# Tuning a nanobody against YbaB

The target is YbaB, a DNA-binding protein from the bacterium Schaalia hyovaginalis. The site is mainly helical, with nonpolar side chains set among charged ones, and extends onto a strand and nearby loops. The binder is a 113-residue nanobody.

Target sequence: MTSEAAMAQIRRIEEQVAQANQRADLMKSFQQRVEELRGTATSQRREVSVQVDSGGRLTDVEFTAGFAKLSTQEMADVFLRTLAAARKDAAATARILAIDTFGEDSPVTEQLLAAYERTMPAAPEETGAPPKNRGPILRREL

Starting nanobody: EVQLVESGGGVVQPGGSLRLSCVASRIILSDNAVAWYRQTPGNQRDWLATILPNGRTLYADSVKGRFTVSRDNAKNTVYLQMNSLRPEDTALYYCRDFDNNYWGQGTLVTVSS

Predicted complex (target, then binder):
């Protein structure tokens, strides 16, 4: 191997290390921003406001007098719908942060969002009714 | 079919201001995340700002504090208010329906002394 060929290979290796370090720094920046992100939602009639963290964990709830006037079934429904909306807001925010960090069309962006969605609890579907996991004795109130 | 139309671009001096508009047909913008991007020749489109259906806004660091995204639901219009413009803000500006992946054709902003 010639001296010039050896030096060229060293430069290529140094470039690859620099690129790997830059990618690692962007990943650290993205992970920190996602850890700090919060999703929020407020119900249509402002009965409840919900905040969740990046994992979809509830971090804050605010109720109004309007919430207290609801039936217990309406309380459950509006809370679960608002929680689902807050989780959707967090997911949308995470997508935007990935685009801001890595670019719109980056395969890294696609890979990170897929990994994030696997670790985040799935938002409940629209939740007008409780889950049907009960035996014949337990019934949903209407 | 669905169209997003940007307007309000033009030539301004450094330090000046412009307000861009994005008007949609056949979709309701308030139901969707709507984003502003910009592009210079030879480069990818850069994300600038997004307004979410709940009204929350997010900004790229490069424009935070200078640009403001807002929405007028009655006019089905999203705005980008750009203040303290700099020569590096010269670009073609696009709005995007982020959820349905529709793009406008862009409006040109030139910041030049």
């Amino acid at each position: 191997m010639t001296s010039e060929a050896a030096m060229a290979q060293i430069r290529r290796i140094e470039e690859q290390v620099a690129q790997a370090n830059q990618r690692a720094d962007l990943m650290k920046s993205f992970q920190q921003r996602v850890e700090e992100l919060r999703g929020t939602a407020t119900s249509q009639r402002r009965e409840v406001s919900v905040q969740v963290d990046s994992g979809g964990r509830l971090t804050d709830v605010e109720f109004t007098a309007g919430f207290a006037k609801l039936s217990t079934q309406e309380m459950a429904d509006v809370f679960l719908r608002t929680l689902a909306a807050a989780r959707k807001d967090a997911a949308a925010t995470a997508r935007i942060l990935a685009i801001d960090t890595f670019g719109e069309d980056s395969p890294v962006t696609e890979q990170l969002l897929a990994a994030y969605e696997r670790t985040m609890p799935a938002a409940p579907e629209e939740t007008g009714a409780p889950p049907k996991n009960r035996g014949p004795i337990l019934r949903r109130e209407l | 079919e669905v169209q997003l139309v940007e307007s309000g671009g033009g030539v301004v001096q450094p330090g000046g201001s412009l307000r861009l508009s994005c008007v949609a047909s056949r979709i309701i913008l308030s139901d969707n995340a709507v984003a502003w991007y910009r592009q210079t020749p030879g480069n990818q489109r850069d994300w600038l700002a997004t307004i979410l259906p709940n009204g929350r806004t997010l900004y790229a660091d490069s424009v935070k504090g200078r640009f403001t995204v807002s929405r007028d639901n009655a006019k089905n219009t999203v705005y980008l208010q750009m203040n303290s413009l700099r020569p590096e803000d010269t670009a073609l500006y696009y709005c995007r329906d982020f959820d349905n992946n529709y793009w406008g054709q862009g409006t040109l902003v030139t910041v030049s002394s």

Residues are numbered sequentially along each chain, not by an antibody scheme. All structures and binding effects here are computed rather than measured.

At the start, the nanobody's framework Trp47 rests against the target's Ile96, Ile99 and Asp100. Thr50 and Leu58 in CDR2 and Phe98 in CDR3 also gather around Ile96. On one flank, the nanobody's Asn54 and Arg56 make polar contacts with the target's Asp89. On the other, its Tyr37 and Arg96 hold the target's Glu104.

Each step modifies the current lead, the best design so far, and is compared with it.

## 1. Position 33

With valine in place of Ala33 in CDR1, predicted affinity rises, and this design becomes the current lead. Alanine makes no steady contact, whereas valine just reaches the target's Ala92 and Ile96. Its two extra methyl groups may fill space beside this nonpolar patch, though the pose also shifts, so that light touch may not be the whole explanation.

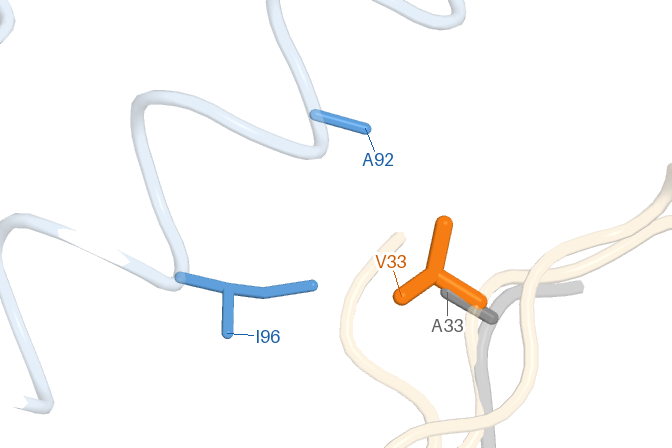
Valine in place of Ala33 near Ala92 and Ile96, with the old side chain gray, the new one orange and target residues blue. Throughout, dashed lines are the polar contacts of just the one model drawn; the discussion ignores those that don't recur across predictions.

## 2. Position 50

Arginine in place of Thr50 in CDR2 sends computed binding sharply down. Threonine sits against the target's Ile96, while the arginine variant cannot be placed with confidence. A long, charged side chain probably fits poorly against this hydrophobic surface. Thr50 stays.

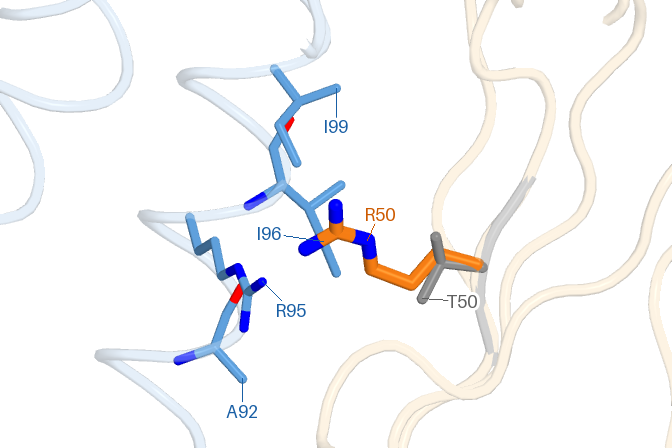
Arginine in place of Thr50, overlaid on the earlier pose beside the target's Ala92, Arg95, Ile96 and Ile99.

## 3. Position 52

Asparagine in place of Leu52 in CDR2 scores far below the current lead and is dropped. Leucine grazes the target's Asp89, Ala92 and Thr93, and asparagine trades those contacts for a hydrogen bond to Asp89. That bond apparently cannot make up for losing nonpolar cover over the helix.

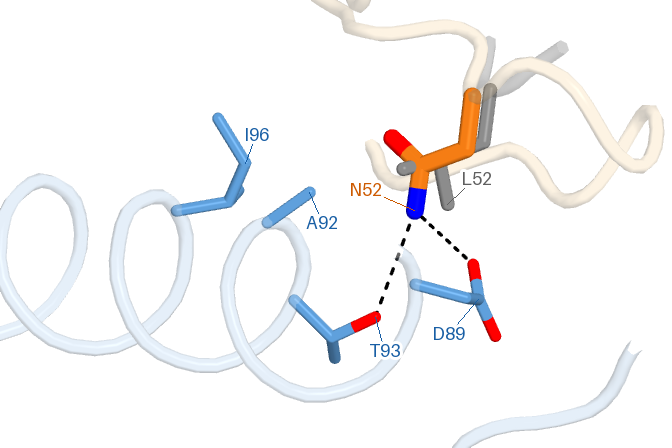
Asparagine in place of Leu52, with the target's Asp89, Ala92, Thr93 and Ile96.

## 4. Position 101

Aspartate in place of Asn101 in CDR3 leaves predicted affinity about level. Neither residue makes steady contact with the target, which may be why the added charge matters so little. The current lead keeps Asn101.

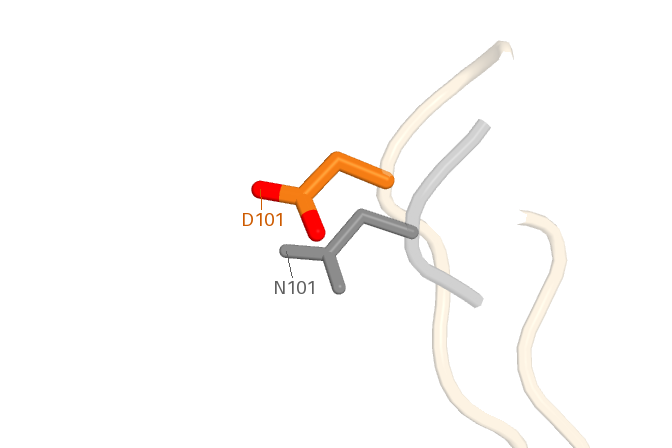
Aspartate in place of Asn101, with no target residue near enough to show.

## 5. Positions 52 and 101

With phenylalanine in place of Leu52 and aspartate in place of Asn101, computed binding is essentially unchanged. The ring lies against the target's Ala92 and Thr93 more fully than leucine does, and Asp101 again stays clear of the target. Since the aspartate is neutral alone, the ring seems tolerated without offering an advantage here. Neither substitution is kept.

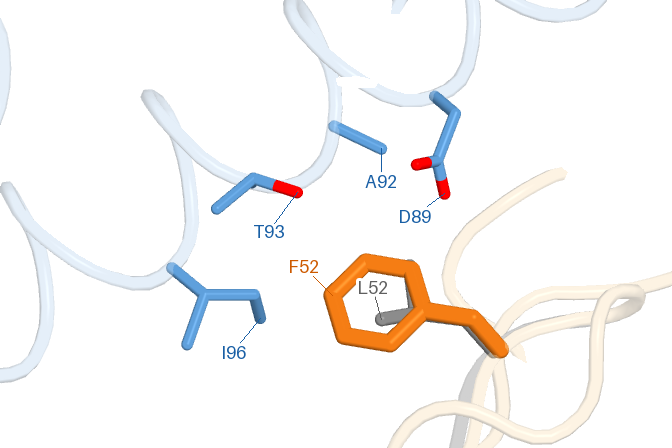
Phenylalanine in place of Leu52, with the target's Asp89, Ala92, Thr93 and Ile96.

## 6. Position 52

Threonine in place of Leu52 is predicted to destabilize the complex severely, so leucine remains. Leucine's light contacts with the target's Asp89, Ala92 and Thr93 give way to an uncertain pose. With both threonine and asparagine faring badly, this position appears to need a sizeable hydrophobic side chain.

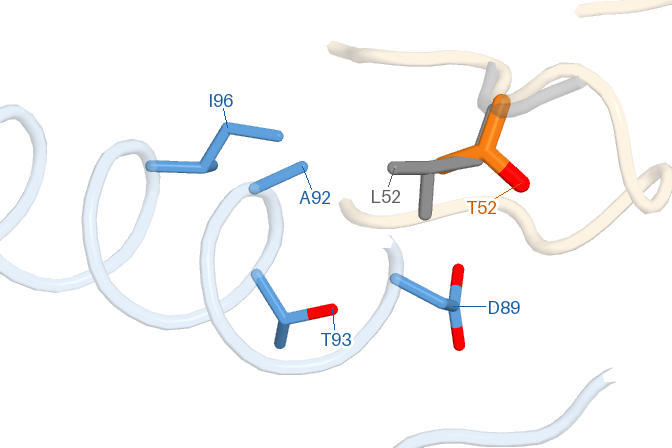
Threonine in place of Leu52, superimposed on the earlier pose near the target's Asp89, Ala92, Thr93 and Ile96.

## 7. Positions 54 and 56

Arginine in place of Asn54 and asparagine in place of Arg56, both in CDR2, make predicted affinity fall steeply. In the current lead, Asn54 hydrogen-bonds to the target's Thr40, including its backbone, and to Asp89. Arg56 forms a salt bridge with Asp89 and a hydrogen bond with Thr93.

The swapped version has no reliable pose and is set aside. Its net charge is the same, which suggests that the exact placement of these groups matters.

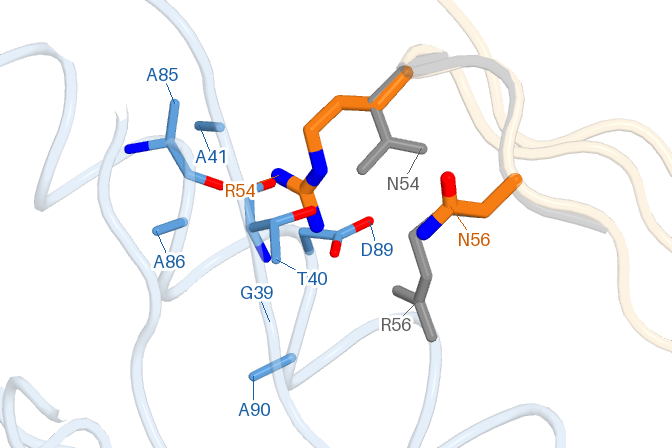
Arginine in place of Asn54 and asparagine in place of Arg56, overlaid on the earlier pose around the target's Thr40, Ala86 and Asp89.

## 8. Positions 33 and 98

Leucine in place of Val33, together with aspartate in place of Phe98, is predicted to diminish binding greatly. Valine lightly touches the target's Ala92 and Ile96, and phenylalanine covers Arg95, Ile96 and Ile99. The variant finds no dependable binding mode. A carboxylate may be costly beside two isoleucines, or the larger leucine may crowd the helix. Both are discarded.

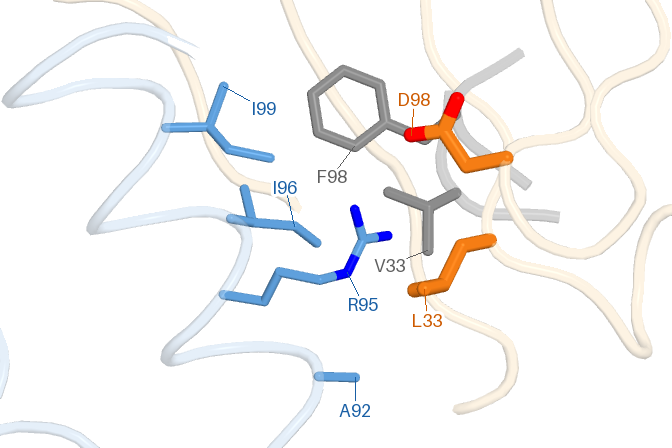
Aspartate in place of Phe98 and leucine in place of Val33, with the target's Ala92, Arg95, Ile96 and Ile99.

## 9. Positions 56 and 98

A design with phenylalanine in place of Arg56 and arginine in place of Phe98 scores far below the current lead, which stands. Its pose is unresolved, but the chemistry suggests two problems. Phenylalanine cannot replace the salt bridge to the target's Asp89, and arginine brings positive charge to a spot that faces the target's Arg95 and two isoleucines.

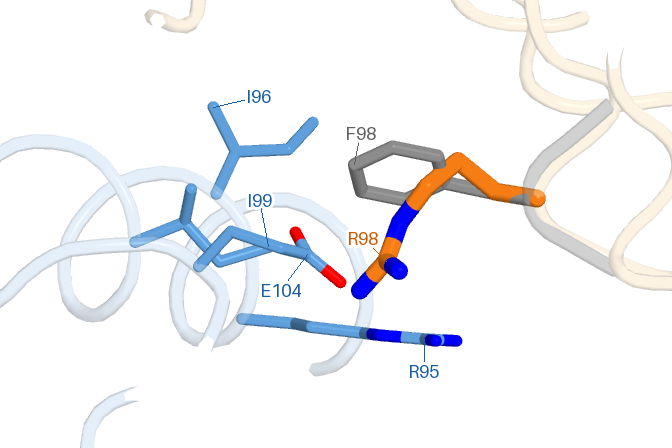
Arginine in place of Phe98, set on the earlier pose beside the target's Arg95, Ile96, Ile99 and Glu104.

## 10. Positions 56 and 98

With phenylalanine in place of Arg56 and glycine in place of Phe98, computed binding drops heavily. No convincing pose emerges, and the pair is dropped. Glycine avoids the previous step's charge at position 98 but leaves no side chain to cover the target's Ile96 and Ile99. Both steps also remove Arg56's bonds to Asp89 and Thr93, so neither isolates the cause.

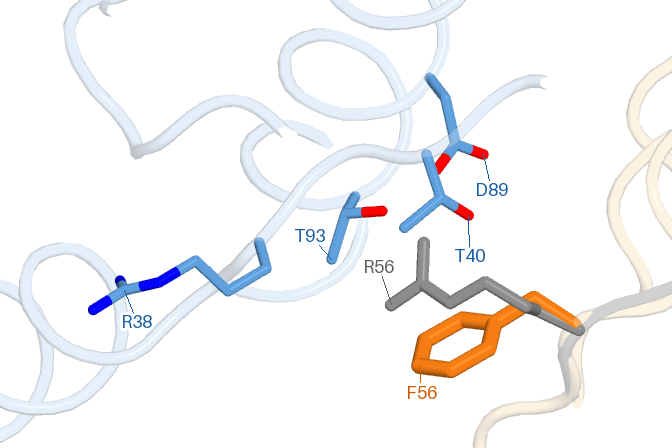
Phenylalanine in place of Arg56, overlaid on the earlier pose near the target's Arg38, Thr40, Asp89 and Thr93.

## 11. Positions 96 and 98

Lysine in place of Arg96 and arginine in place of Phe98, both in CDR3, are predicted to destabilize the complex badly. The nanobody's Arg96 forms a salt bridge with the target's Glu104, despite lying near the like-charged Arg95. Lysine keeps the charge with a different geometry, while arginine at 98 replaces hydrophobic packing with yet more positive charge. Either could explain why the pose becomes uncertain, and the current lead is unchanged.

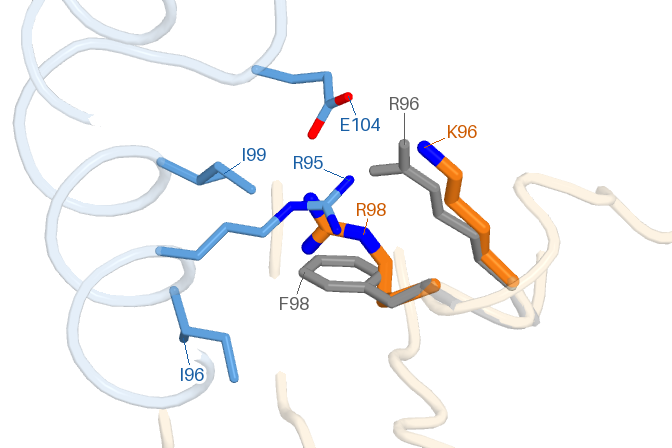
Arginine in place of Phe98 and lysine in place of Arg96, superimposed on the earlier pose by the target's Arg95, Ile96, Ile99 and Glu104.

## 12. Positions 34 and 98

Isoleucine in place of Val34 in CDR1, along with leucine in place of Phe98, is predicted to boost binding. Both join the current lead.

Position 34 has no steady target contact before or after. At 98, the ring's spread over the target's Arg95, Ile96 and Ile99 narrows to packing against Arg95, now with a backbone hydrogen bond to that residue. The smaller side chain may let the loop settle closer, but isoleucine could also be helping from within the nanobody.

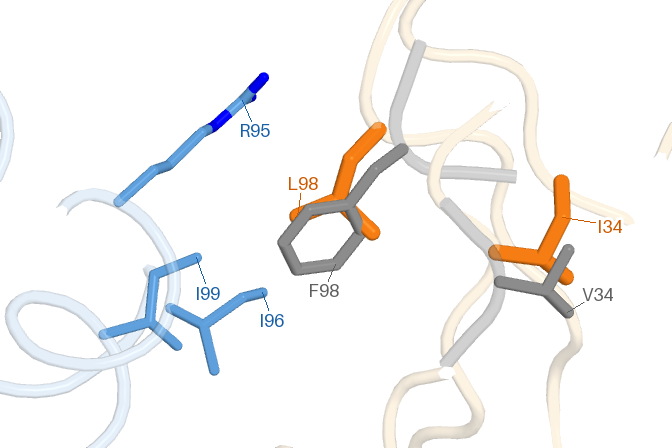
Leucine in place of Phe98 and isoleucine in place of Val34, with the target's Arg95, Ile96 and Ile99.

## 13. Positions 52 and 53

With phenylalanine in place of Leu52 and valine in place of Pro53, computed binding goes up, and the pair is carried forward. Where leucine only skims the helix, the ring presses on the target's Ala92, Thr93 and Ile96. The nanobody's Leu98 also gains contact with Ile96.

Neither proline nor valine at 53 steadily touches the target. Because Phe52 brings no gain in step 5, the benefit may depend on valine reshaping CDR2, or on the substitutions from step 12.

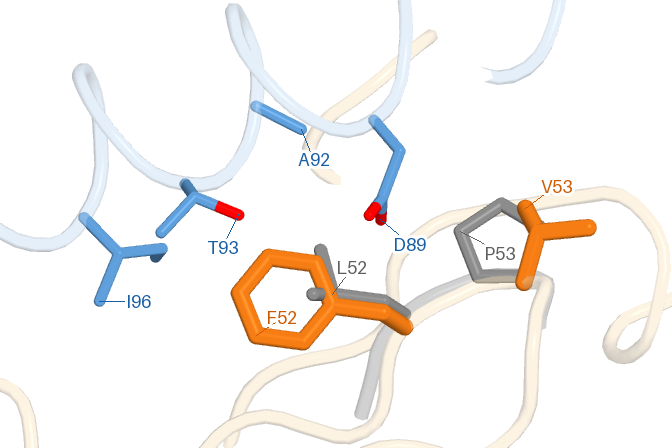
Phenylalanine in place of Leu52 and valine in place of Pro53, with the target's Asp89, Ala92, Thr93 and Ile96.

## 14. Positions 54 and 98

Given aspartate in place of Asn54 and phenylalanine in place of Leu98, predicted affinity falls a long way, and neither is retained. The pose shifts. Asp54 keeps a hydrogen bond to the target's Thr40 but loses those to its backbone and to Asp89. Phe98 contacts Ala92, Arg95, Ile96 and Ile99, but lacks the backbone bond to Arg95.

Since earlier leads accommodate Phe98, repulsion between Asp54 and the target's Asp89 is the likelier cause, though it is not tested alone.

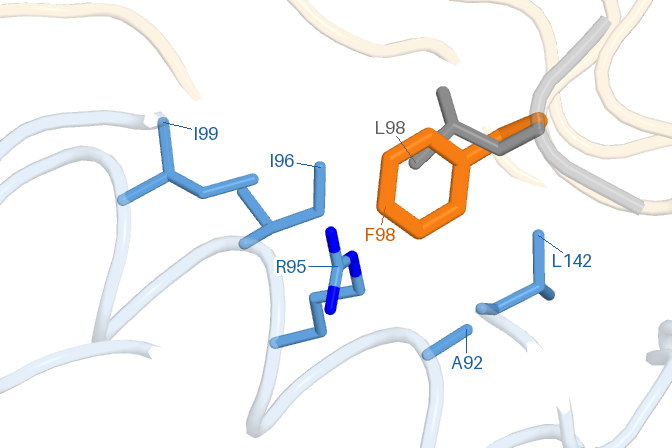
Phenylalanine in place of Leu98 near the target's Ala92, Arg95, Ile96 and Ile99, with the old binder overlaid on the new pose.

## 15. Positions 56 and 99

Glycine in place of Arg56, plus asparagine in place of Asp99 in CDR3, is predicted to diminish binding drastically. Glycine gives up the bonds to the target's Asp89 and Thr93, and the nanobody adopts a different pose. There Asn99 brushes the target's Arg33, Glu36 and Leu97, whereas Asp99 has no steady partner. Losing Arg56 plausibly unmoors CDR2. The current lead keeps both original residues.

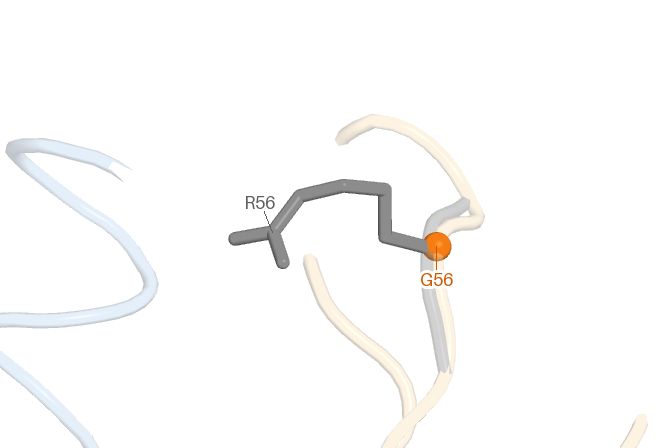
Glycine in place of Arg56, with the old binder overlaid on the new pose and no target residue close enough to draw.

## 16. Positions 54 and 98

Threonine in place of Asn54 and glutamine in place of Leu98 take computed binding far down, so both are left behind. The shorter threonine only grazes the target's Thr40 and Asp89, without asparagine's hydrogen bonds. Glutamine still lies against Arg95 and Ile96 but loses the backbone bond. The nanobody's Arg96 is no longer close to the target's Arg95, yet any relief from repulsion seems outweighed by the missing bonds.

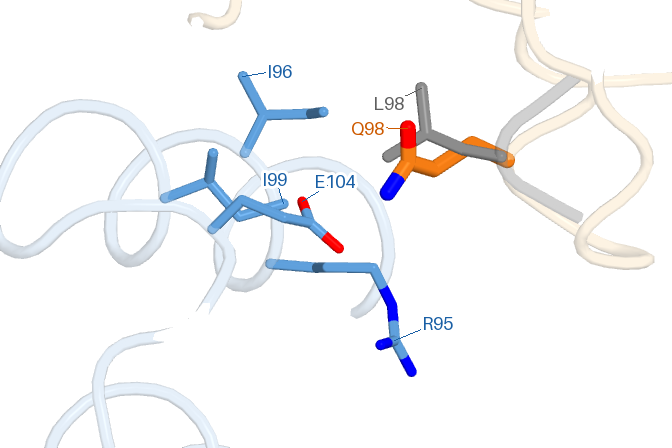
Glutamine in place of Leu98, with the target's Arg95, Ile96, Ile99 and Glu104.

## 17. Position 98

Isoleucine in place of Leu98 scores about even with the current lead, and leucine stays. In a shifted pose, isoleucine keeps contact with the target's Ile96 but neither packs against nor bonds to Arg95. The nanobody's Arg96 also moves away from that like charge. These effects may cancel, and the backbone hydrogen bond does not appear essential.

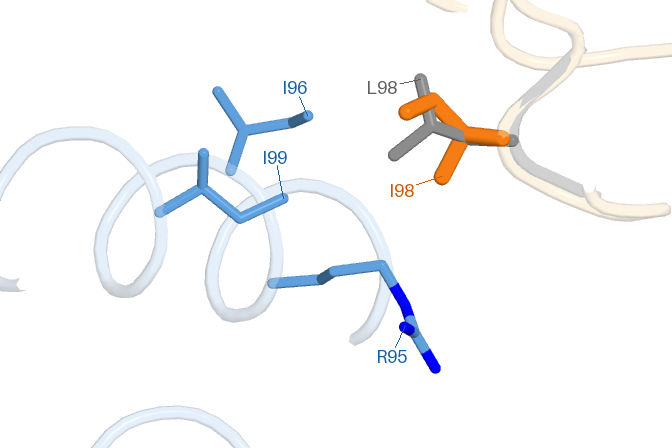
Isoleucine in place of Leu98, with the target's Arg95, Ile96 and Ile99.

## 18. Positions 54 and 96

With leucine in place of Asn54 and tyrosine in place of Arg96, predicted affinity falls dramatically, and the pair is not adopted. The variant has no trustworthy pose. Leucine's side chain cannot hydrogen-bond to the target's Thr40 or Asp89, and tyrosine cannot form a salt bridge with Glu104, so polar anchors probably go on both flanks at once.

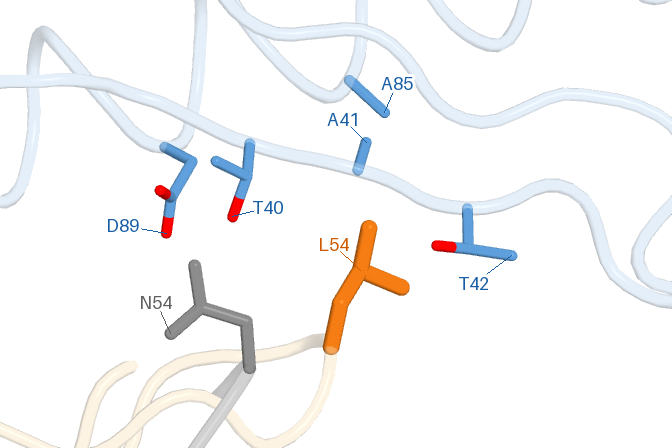
Leucine in place of Asn54, with the target's Thr40, Ala41, Thr42, Ala85 and Asp89.

## What this target wants

The best design overall comes from step 13 and carries Val33, Ile34, Phe52, Val53 and Leu98. It scores far above the starting nanobody, and its interface is predicted with confidence.

Final nanobody: EVQLVESGGGVVQPGGSLRLSCVASRIILSDNVIAWYRQTPGNQRDWLATIFVNGRTLYADSVKGRFTVSRDNAKNTVYLQMNSLRPEDTALYYCRDLDNNYWGQGTLVTVSS

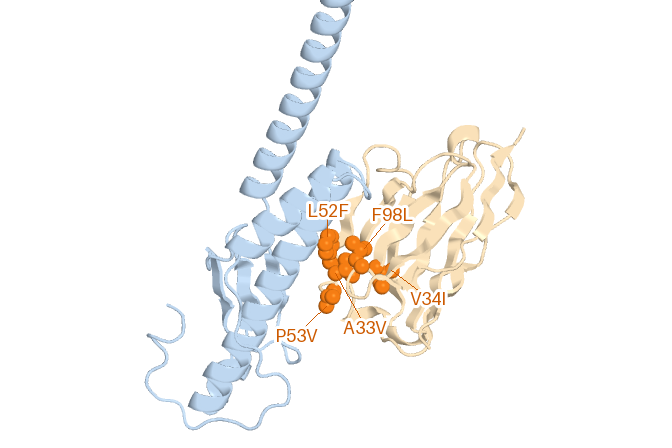
The final complex, with the target pale blue, the nanobody pale orange and side chains that differ from the start shown as orange spheres.

The predictions favor largely hydrophobic cover around the target's Ile96, supplied by the nanobody's Trp47, Thr50, Phe52 and Leu98. Position 52 suits leucine or phenylalanine, and position 98 suits leucine or isoleucine, with phenylalanine workable in earlier leads. Valine is preferred to alanine at 33. Ile34 and Val53 arrive only in pairs, so their own value is unknown.

Around that core, the predictions favor keeping the polar anchors. The nanobody's Asn54 links the target's Thr40 and Asp89, and its Arg56 holds Asp89 and Thr93. On the other flank, its Arg96 and Tyr37 engage the target's Glu104, while its Gln44 rests against Asp105. Every variant that replaces Asn54, Arg56 or Arg96 fares much worse, although each carries a second substitution.

The clearest things to avoid are arginine at 50 and small polar residues at 52. On evidence from paired substitutions only, the predictions also disfavor a negative charge at 54 and charged residues, glutamine or glycine at 98.